# Fitting a nanobody to a bacterial ACT domain

How can a binder grip a surface that mixes small nonpolar side chains, exposed backbone and many charges? Our target, a bacterial ACT domain-containing protein, offers all three across helices, a strand edge and an acidic tail. Every structure and binding outcome here comes from computation, not experiment.

Target sequence: MIAEPAAKPRTIVVRYEHAIDALDRVASILRRQRVRAEAFTAVASHDRATVQATIMFDSTDKTAARIVALLGRQVGVLAVEDWTSQTEDEADNGDDDSRL

Starting nanobody: QVKLEESGGGLVQAGGSLRLSCAASERLSDSSSVAWFRQAPGAEREFVAVILLRADITYYADSVKGRFTISRDNAKVTVYLQMNNLKREDTAVYFCAVGRRGLVTEKAEGYKYWGQGTQVTVSS

The predicted pose of the binder on its target:
């Protein structure tokens, strides 16, 4: 086994269409990437057309980026973002709209 | 506010190659993503490719996979789209877009920051 970069807590936000099988498809990505979700919260939009899920898990940067990309390619997924930098090592350095 | 400028478009014969550039007005954050979309006349913008800058993870639309390669410079100011074995159906205006927080979506309306586009025309 090669020494790996340290895993750290990640927060990923996914918005997806409110379909019966959508949650299962999202969860399946986590399982296939062999990550354990430490938190999973899904809240439907006011008009109930979409769902926003917040998912927390430990992983390396590479695994987190891979999960973001895989989720973003799923049918019915509208957007995926990594919100980890808001709470961890990231300072005011261009991660949100006000600093781009 | 970051500004984006595409370049490198032009007229090319089928089977040829072009390299597009997307230049940002300032260094992009490691947590950014950069996507290419294209728009043929009378069509909606279509996803082409995306790169997540933190880990250089890339994804491509099925129609361009194996022919197009997205990459970036070490300074993270310019993202490239290398287009090989071009086909008539690749004719379009190509746009780059930047996403905060590693945004990935194939829906054009999910991106807020866009360049002006560069025309690619592939002749038979």
């Amino acid at each position: 086994m090669i020494a790996e970069p340290a895993a750290k807590p990640r927060t990923i936000v996914v918005r997806y269409e409110h379909a019966i099988d959508a949650l299962d498809r999202v969860a399946s990505i986590l399982r296939r990437q062999r990550v354990r979700a430490e938190a999973f919260t899904a809240v439907a939009s006011h008009d109930r057309a979409t769902v926003q899920a917040t998912i927390m898990f430990d992983s390396t940067d590479k695994t987190a980026a891979r999960i973001v990309a895989l989720l973003g390619r799923q049918v019915g997924v509208l957007a995926v973002e990594d919100w980890t930098s808001q709470t961890e090592d990231e300072a005011d350095n261009g991660d949100d709209d006000s600093r781009l | 506010q970051v500004k984006l400028e595409e370049s490198g478009g032009g007229l090319v014969q089928a089977g040829g190659s072009l390299r597009l550039s997307c230049a940002a007005s300032e260094r992009l954050s490691d947590s950014s993503s950069v996507a290419w979309f294209r728009q043929a006349p009378g069509a909606e913008r279509e996803f082409v490719a995306v790169i997540l800058l933190r880990a250089d993870i890339t994804y491509y639309a099925d129609s361009v996979k194996g022919r197009f390669t997205i990459s970036r410079d070490n300074a993270k100011v310019t993202v490239y789209l290398q287009m090989n074995n071009l086909k008539r159906e690749d004719t379009a205006v190509y746009f780059c877009a930047v996403g905060r927080r590693g945004l990935v979506t194939e829906k054009a309306e999910g991106y807020k920051y866009w360049g002006q586009g560069t025309q690619v025309t592939v002749s038979s």

Numbering runs sequentially along each chain, without an antibody scheme. Mutations are always in the binder, and each step is compared with the parent sequence, the best design up to that point.

## CDR1, CDR2 and the helical face

Q: True or false: S29→H with Y59→V would cost the binder some binding.

A: True, binding is predicted to weaken, and no reliable pose emerges. S29 has no steady contact, while Y59 rests on target A69 and R73. Valine may be too short to replace that ring, but the two mutations cannot be separated.

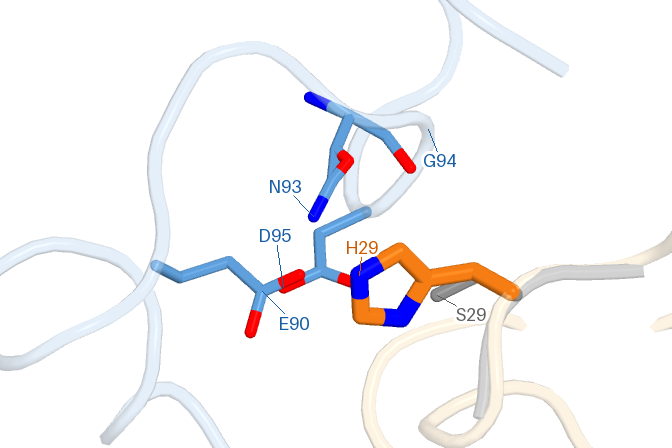
S29→H on the parent's pose near target E90, N93 and D95, with the old side chain gray, the new one orange and target residues blue. These views use one predicted model apiece and draw its polar contacts as dashes; the text goes by what most predictions agree on, which may be fewer bonds.

Q: I'm curious: does L52→V leave the target more firmly bound?

A: No, less firmly in the prediction, with an uncertain pose. L52 covers target A65, V68 and A69. These small side chains protrude little, so the binder probably needs leucine's reach.

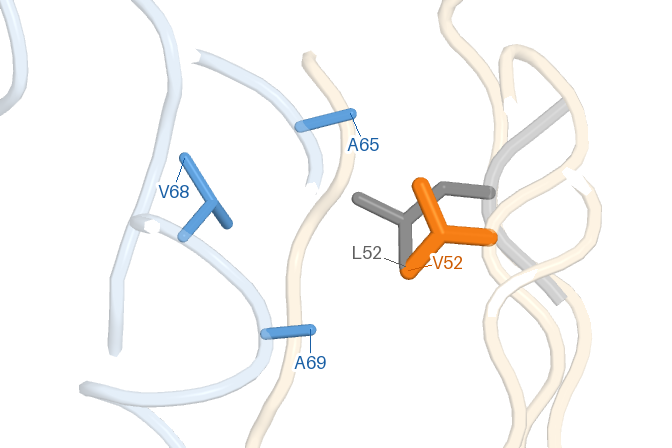
L52→V with target A65, V68 and A69.

Q: What is the verdict on S31→Y with L52→F: tighter, looser or the same?

A: Looser, as modelled, and the complex is uncertain. S31 has no steady partner. Phenylalanine may fit the helical patch less well than L52, though the new tyrosine could also be responsible.

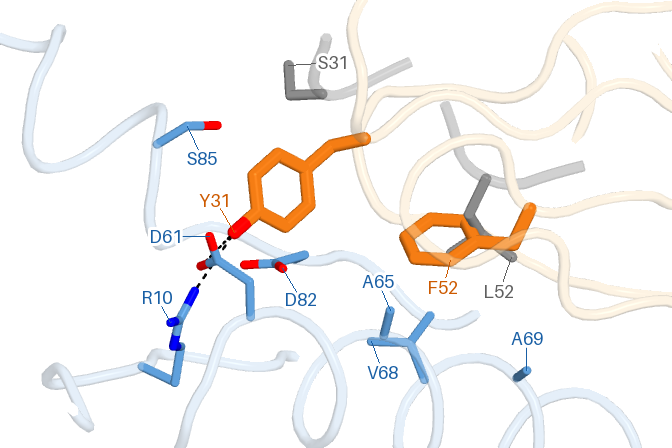
S31→Y and L52→F with target D61, A65, V68 and A69.

## CDR3 and the strand edge

Q: Could R101→V give the binder a tighter hold?

A: No, the predicted hold is looser, with no dependable pose. R101 lies against target E81 and W83 and forms a backbone-to-backbone hydrogen bond with D82. Valine lacks both the length and the positive charge that seem to suit this acidic stretch.

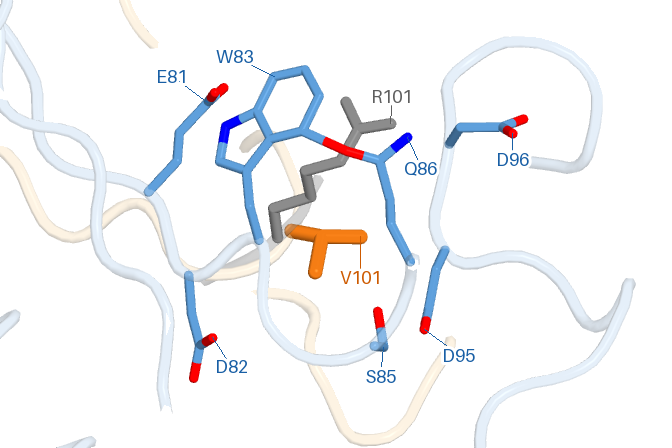
R101→V on the parent's pose beside target E81, D82 and W83.

Q: If we introduce G102→S, should we expect improvement?

A: Yes, improvement is expected, and S102 enters the parent sequence. Glycine grazes target V68 and V80; serine also brushes E81 and D82. Such light contacts explain little, though serine might steady the loop by restricting its backbone.

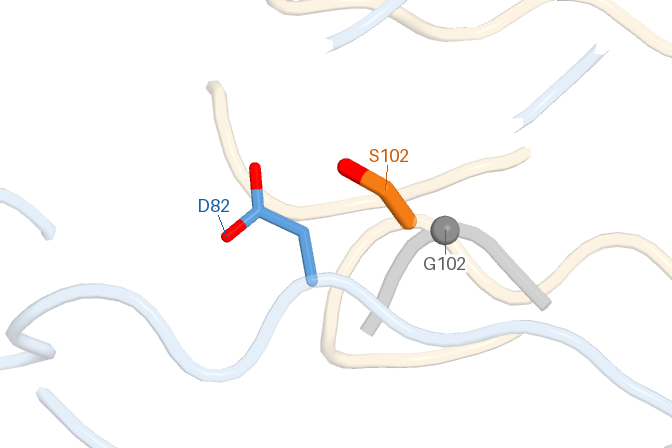
G102→S beside target D82.

Q: Does R101→W improve binding?

A: No, predicted binding is much worse, and the pose is unreliable. In this parent, R101 also forms salt bridges with target E81, D92 and D96. Tryptophan offers ample packing surface but cannot pair with those charges.

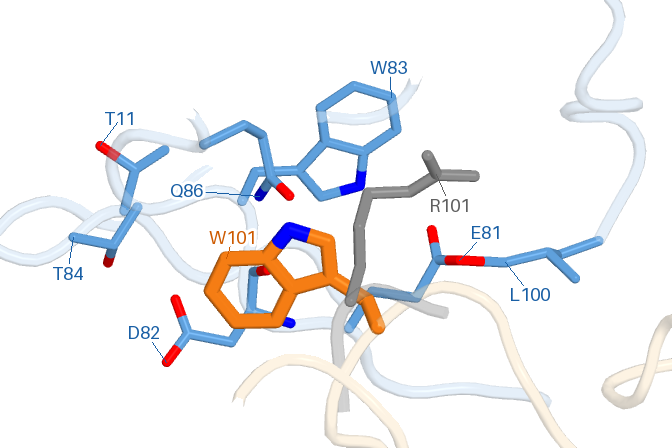
R101→W on the parent's pose near target E81, D82 and W83.

## The rim and the center of the site

Q: True or false: R54→V with Y113→R would weaken binding.

A: False; predicted binding improves, and both are kept. V54 packs on target D61 as arginine did, position 113 has no steady contact before or after, and binder R100 loses its packing on target D96. These contacts do not explain the gain or single out either mutation.

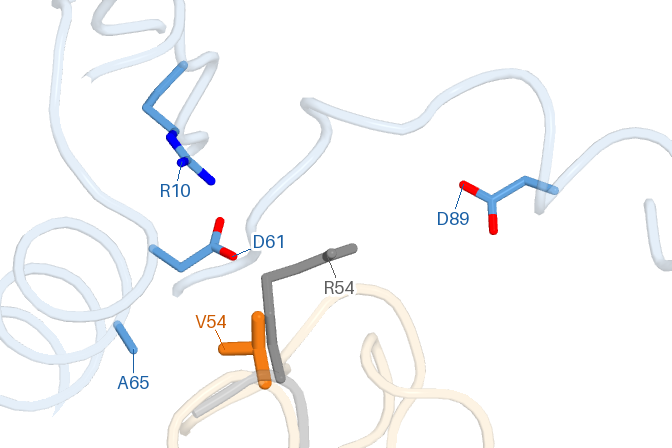
R54→V with target R10, D61 and A65.

Q: Would R101→L leave the target held more firmly than the parent does?

A: No, far less firmly by prediction, with no trustworthy pose. Leucine could mimic some of arginine's nonpolar stem against target E81 and W83, but that apparently is not enough.

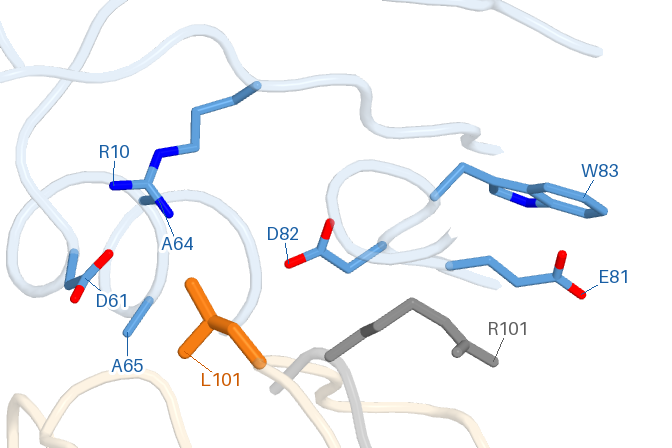
R101→L with target E81, D82 and W83.

Q: Tighter, looser or unchanged: how does G110→L fare?

A: Tighter in the model, so L110 stays. Glycine has no steady contact, whereas leucine lightly touches target R15, A79 and S98. Binder K107 also begins packing on target L78, suggesting that this end of CDR3 settles closer to the strand.

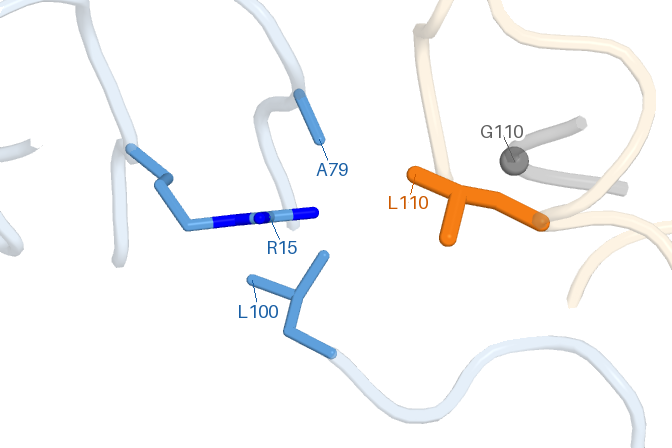
G110→L with target R15, A79 and L100.

Q: Could S31→A, I57→L and S102→T together tighten the hold?

A: No, a much looser hold is predicted, without a reliable pose. In the parent, S31 grazes target S85, I57 packs on A65, and S102 skims V68 and the strand edge. Each swap looks conservative, and we cannot tell which does the damage.

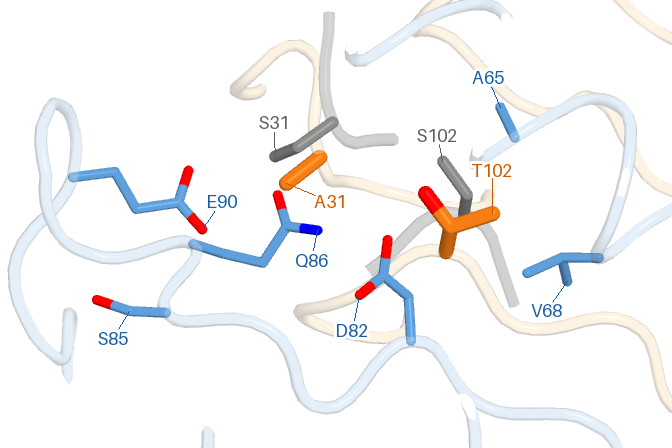
S102→T and S31→A with target V68, D82 and S85.

Q: Should we expect R100→I, L103→M and L110→Y to improve the binder?

A: No, expect a decline. Binder position 100 trades a salt bridge with target D92 for a glancing contact with Q86. M103 packs on target E81 as leucine did, and Y110 sits more fully on R15 and A79. Binder V104 gains helix contacts and the backbone bond to target D82 shifts from R101 to S102, but K107 leaves target L78. The lost salt bridge may outweigh the added packing, though no mutation is isolated.

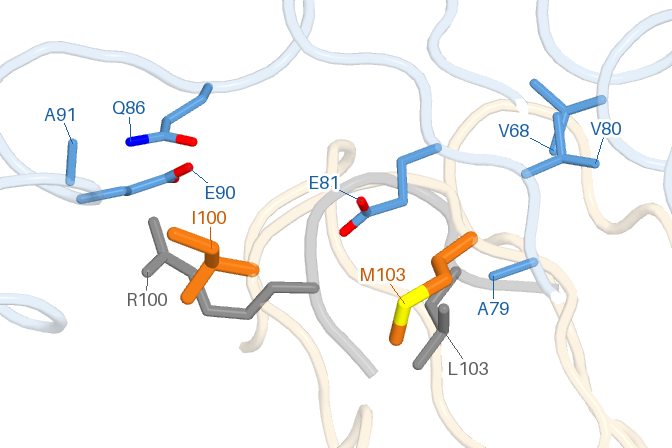
R100→I and L103→M with target A79, E81, Q86 and E90.

Q: Does R101→W improve binding in the current parent?

A: No, the prediction is again much worse, with an uncertain pose. Here R101 keeps its strand contacts and hydrogen-bonds to target Q86. Even with the like charge of target R99 nearby, arginine appears to fit better than a rigid ring.

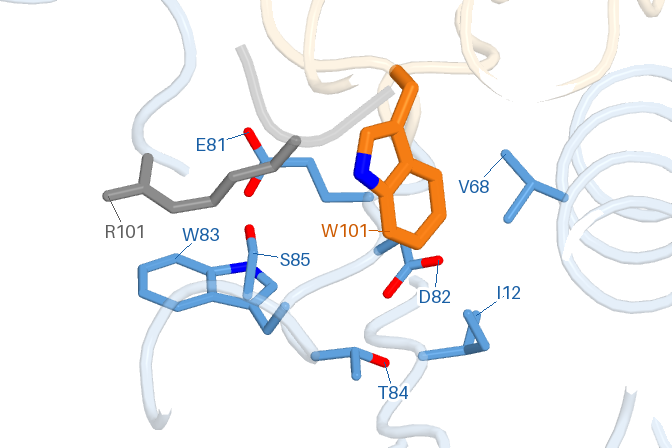
R101→W on the parent's pose near target E81, W83 and S85.

Q: True or false: R101→S with S102→Q would cost some binding.

A: True, and the predicted loss is large, with no credible pose. Serine gives up the reach to target E81 and W83, in line with the earlier losses at binder position 101. Glutamine may also crowd the spot where S102 only skims the target.

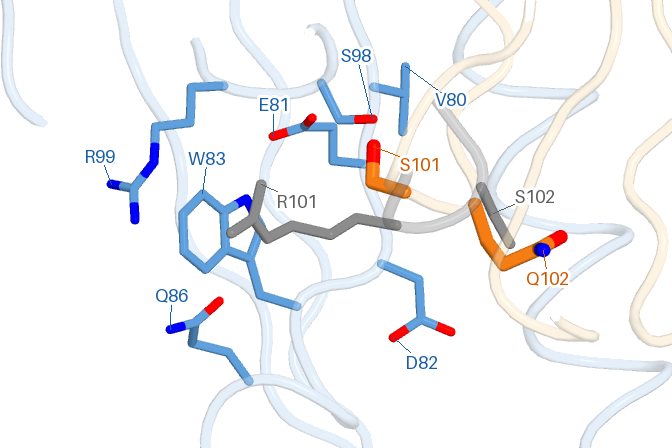
R101→S and S102→Q on the parent's pose along target V80 to W83.

## Where the helix meets the strand

Q: I wonder, does I57→Y with E106→L hold the target more firmly?

A: No, much less firmly as computed, and the pose is in doubt. In the parent, I57 packs on target A65 and E106 only grazes L78. Those modest contacts do not account for so large a drop.

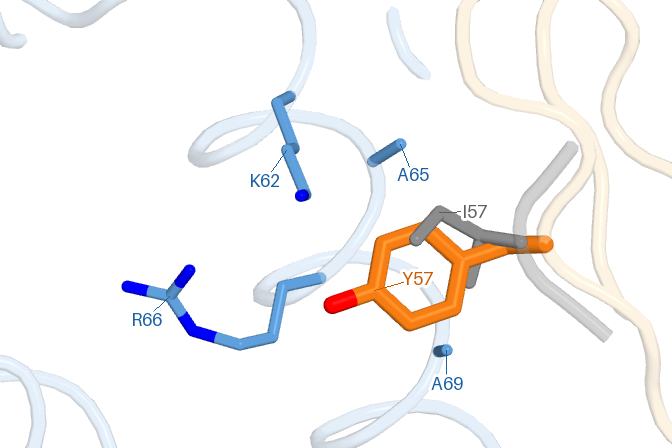
I57→Y with target K62, A65, R66 and A69.

Q: What is the verdict on I57→Y, V104→F and E106→L together?

A: Tighter, the model predicts, and all three carry forward. V104 packs only on target V68, while F104 also covers A69, G72 and R73 and keeps the backbone bond to V80. Target G72 has no side chain, which probably leaves room for the ring. Y57 spreads from target A65 to R66 and A69, L106 has no steady contact, and binder L110 gains target L78. Only V104→F distinguishes this variant from the previous one, so it earns the credit in this combination.

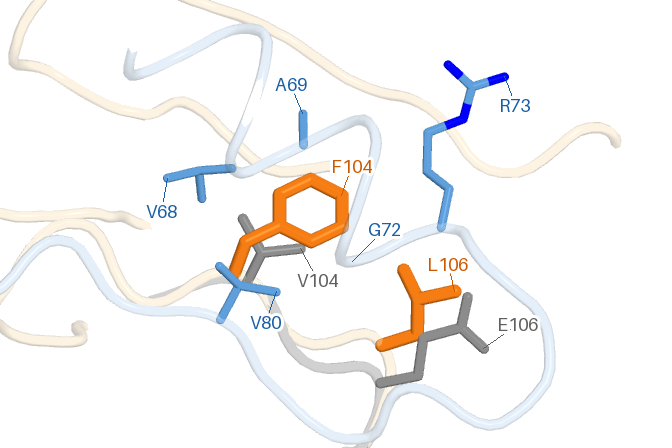
V104→F and E106→L with target V68, A69, G72, R73 and V80.

Q: Could R101→F tighten the hold?

A: No, the predicted hold is far looser, and no pose is dependable. R101 packs on target E81 and W83 and salt-bridges to E81. A phenyl ring might supply packing, but it cannot supply the charge.

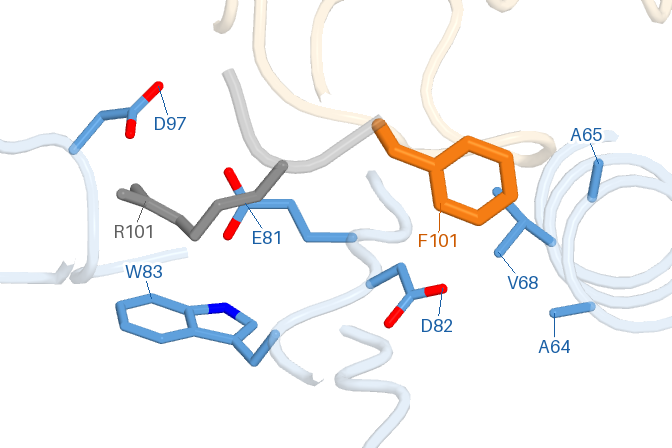
R101→F on the parent's pose near target E81, D82 and W83.

Q: If we introduce F104→Y, is improvement likely?

A: No, expect a steep decline. Tyrosine keeps target V68, G72 and the backbone bond to V80 but loses A69 and R73, while binder L110 leaves target L78. The added hydroxyl probably lacks room or a polar partner, displacing the ring.

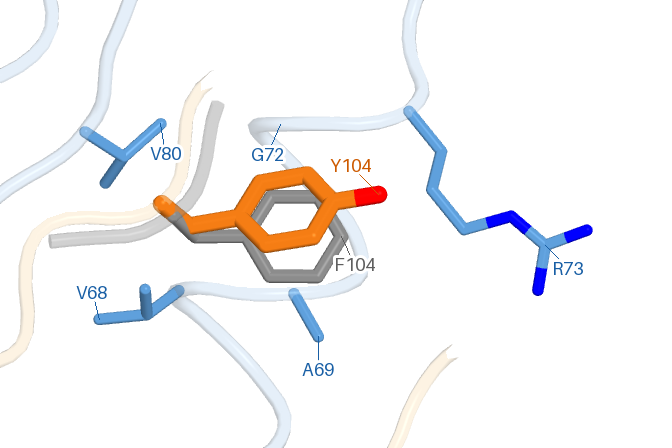
F104→Y with target V68, A69, G72, R73 and V80.

Q: Does R101→P improve binding?

A: No, computed binding is much worse, with no reliable pose. Proline removes the charge that pairs with target E81. It also lacks a backbone NH, which may disrupt the pairing with target D82.

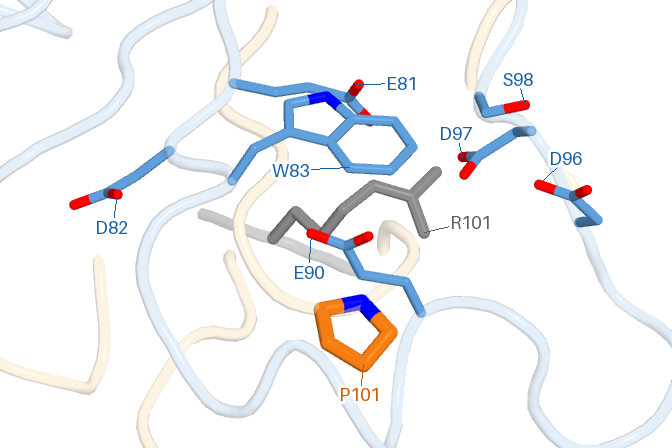
R101→P on the parent's pose beside target E81, D82 and W83.

Q: True or false: L52→G, Y59→G and F104→G would cost the binder some binding.

A: True, a large loss is predicted, and the pose is uncertain. Together these side chains cover target A65, V68, A69, G72 and R73. Glycines strip away that cover and may loosen the loops, although the individual shares are unknown.

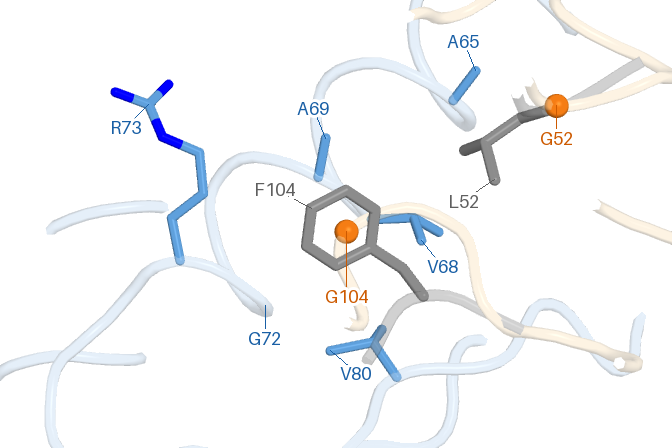
F104→G and L52→G on the parent's pose with target A65, V68, G72 and R73.

## What this target wants

The best design comes from step 15 and carries R54→V, I57→Y, G102→S, V104→F, E106→L, G110→L and Y113→R. It is predicted to bind far better than the start, with a confidently modelled interface.

Final nanobody: QVKLEESGGGLVQAGGSLRLSCAASERLSDSSSVAWFRQAPGAEREFVAVILLVADYTYYADSVKGRFTISRDNAKVTVYLQMNNLKREDTAVYFCAVGRRSLFTLKAELYKRWGQGTQVTVSS

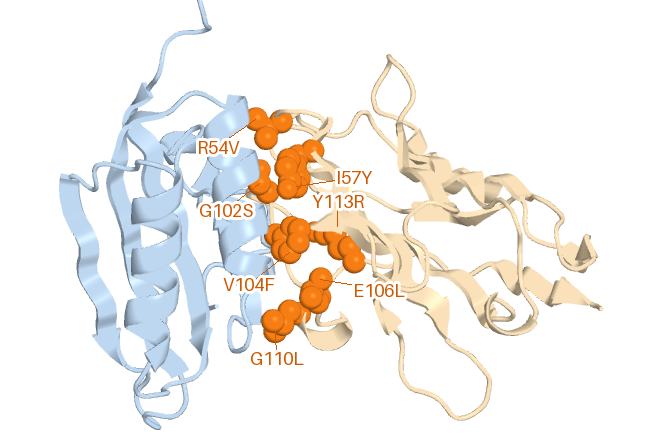
The final complex, with the target pale blue, the binder pale orange and side chains that differ from the start as orange spheres.

On the target helix from A65 to R73, the predictions favor broad, largely nonpolar cover from binder L52, Y57, Y59 and especially F104. Along the strand, they favor hydrogen bonds to the target backbone: binder R101 to D82, F104 to V80 and T105 to L78. Serine is preferred over glycine at binder position 102, and leucine over glycine at 110, beside target L78.

They also favor positive charge facing the target's acids. Binder R101, paired with target E81, outperforms every replacement tried. In the final model, binder R100 and R113 pair with target D92 and D95, though neither is tested alone and these tail contacts vary between models.

By these predictions, avoid uncharged residues at binder position 101, shortening L52, adding a hydroxyl to F104, and using Y57 with L106 unless F104 accompanies them.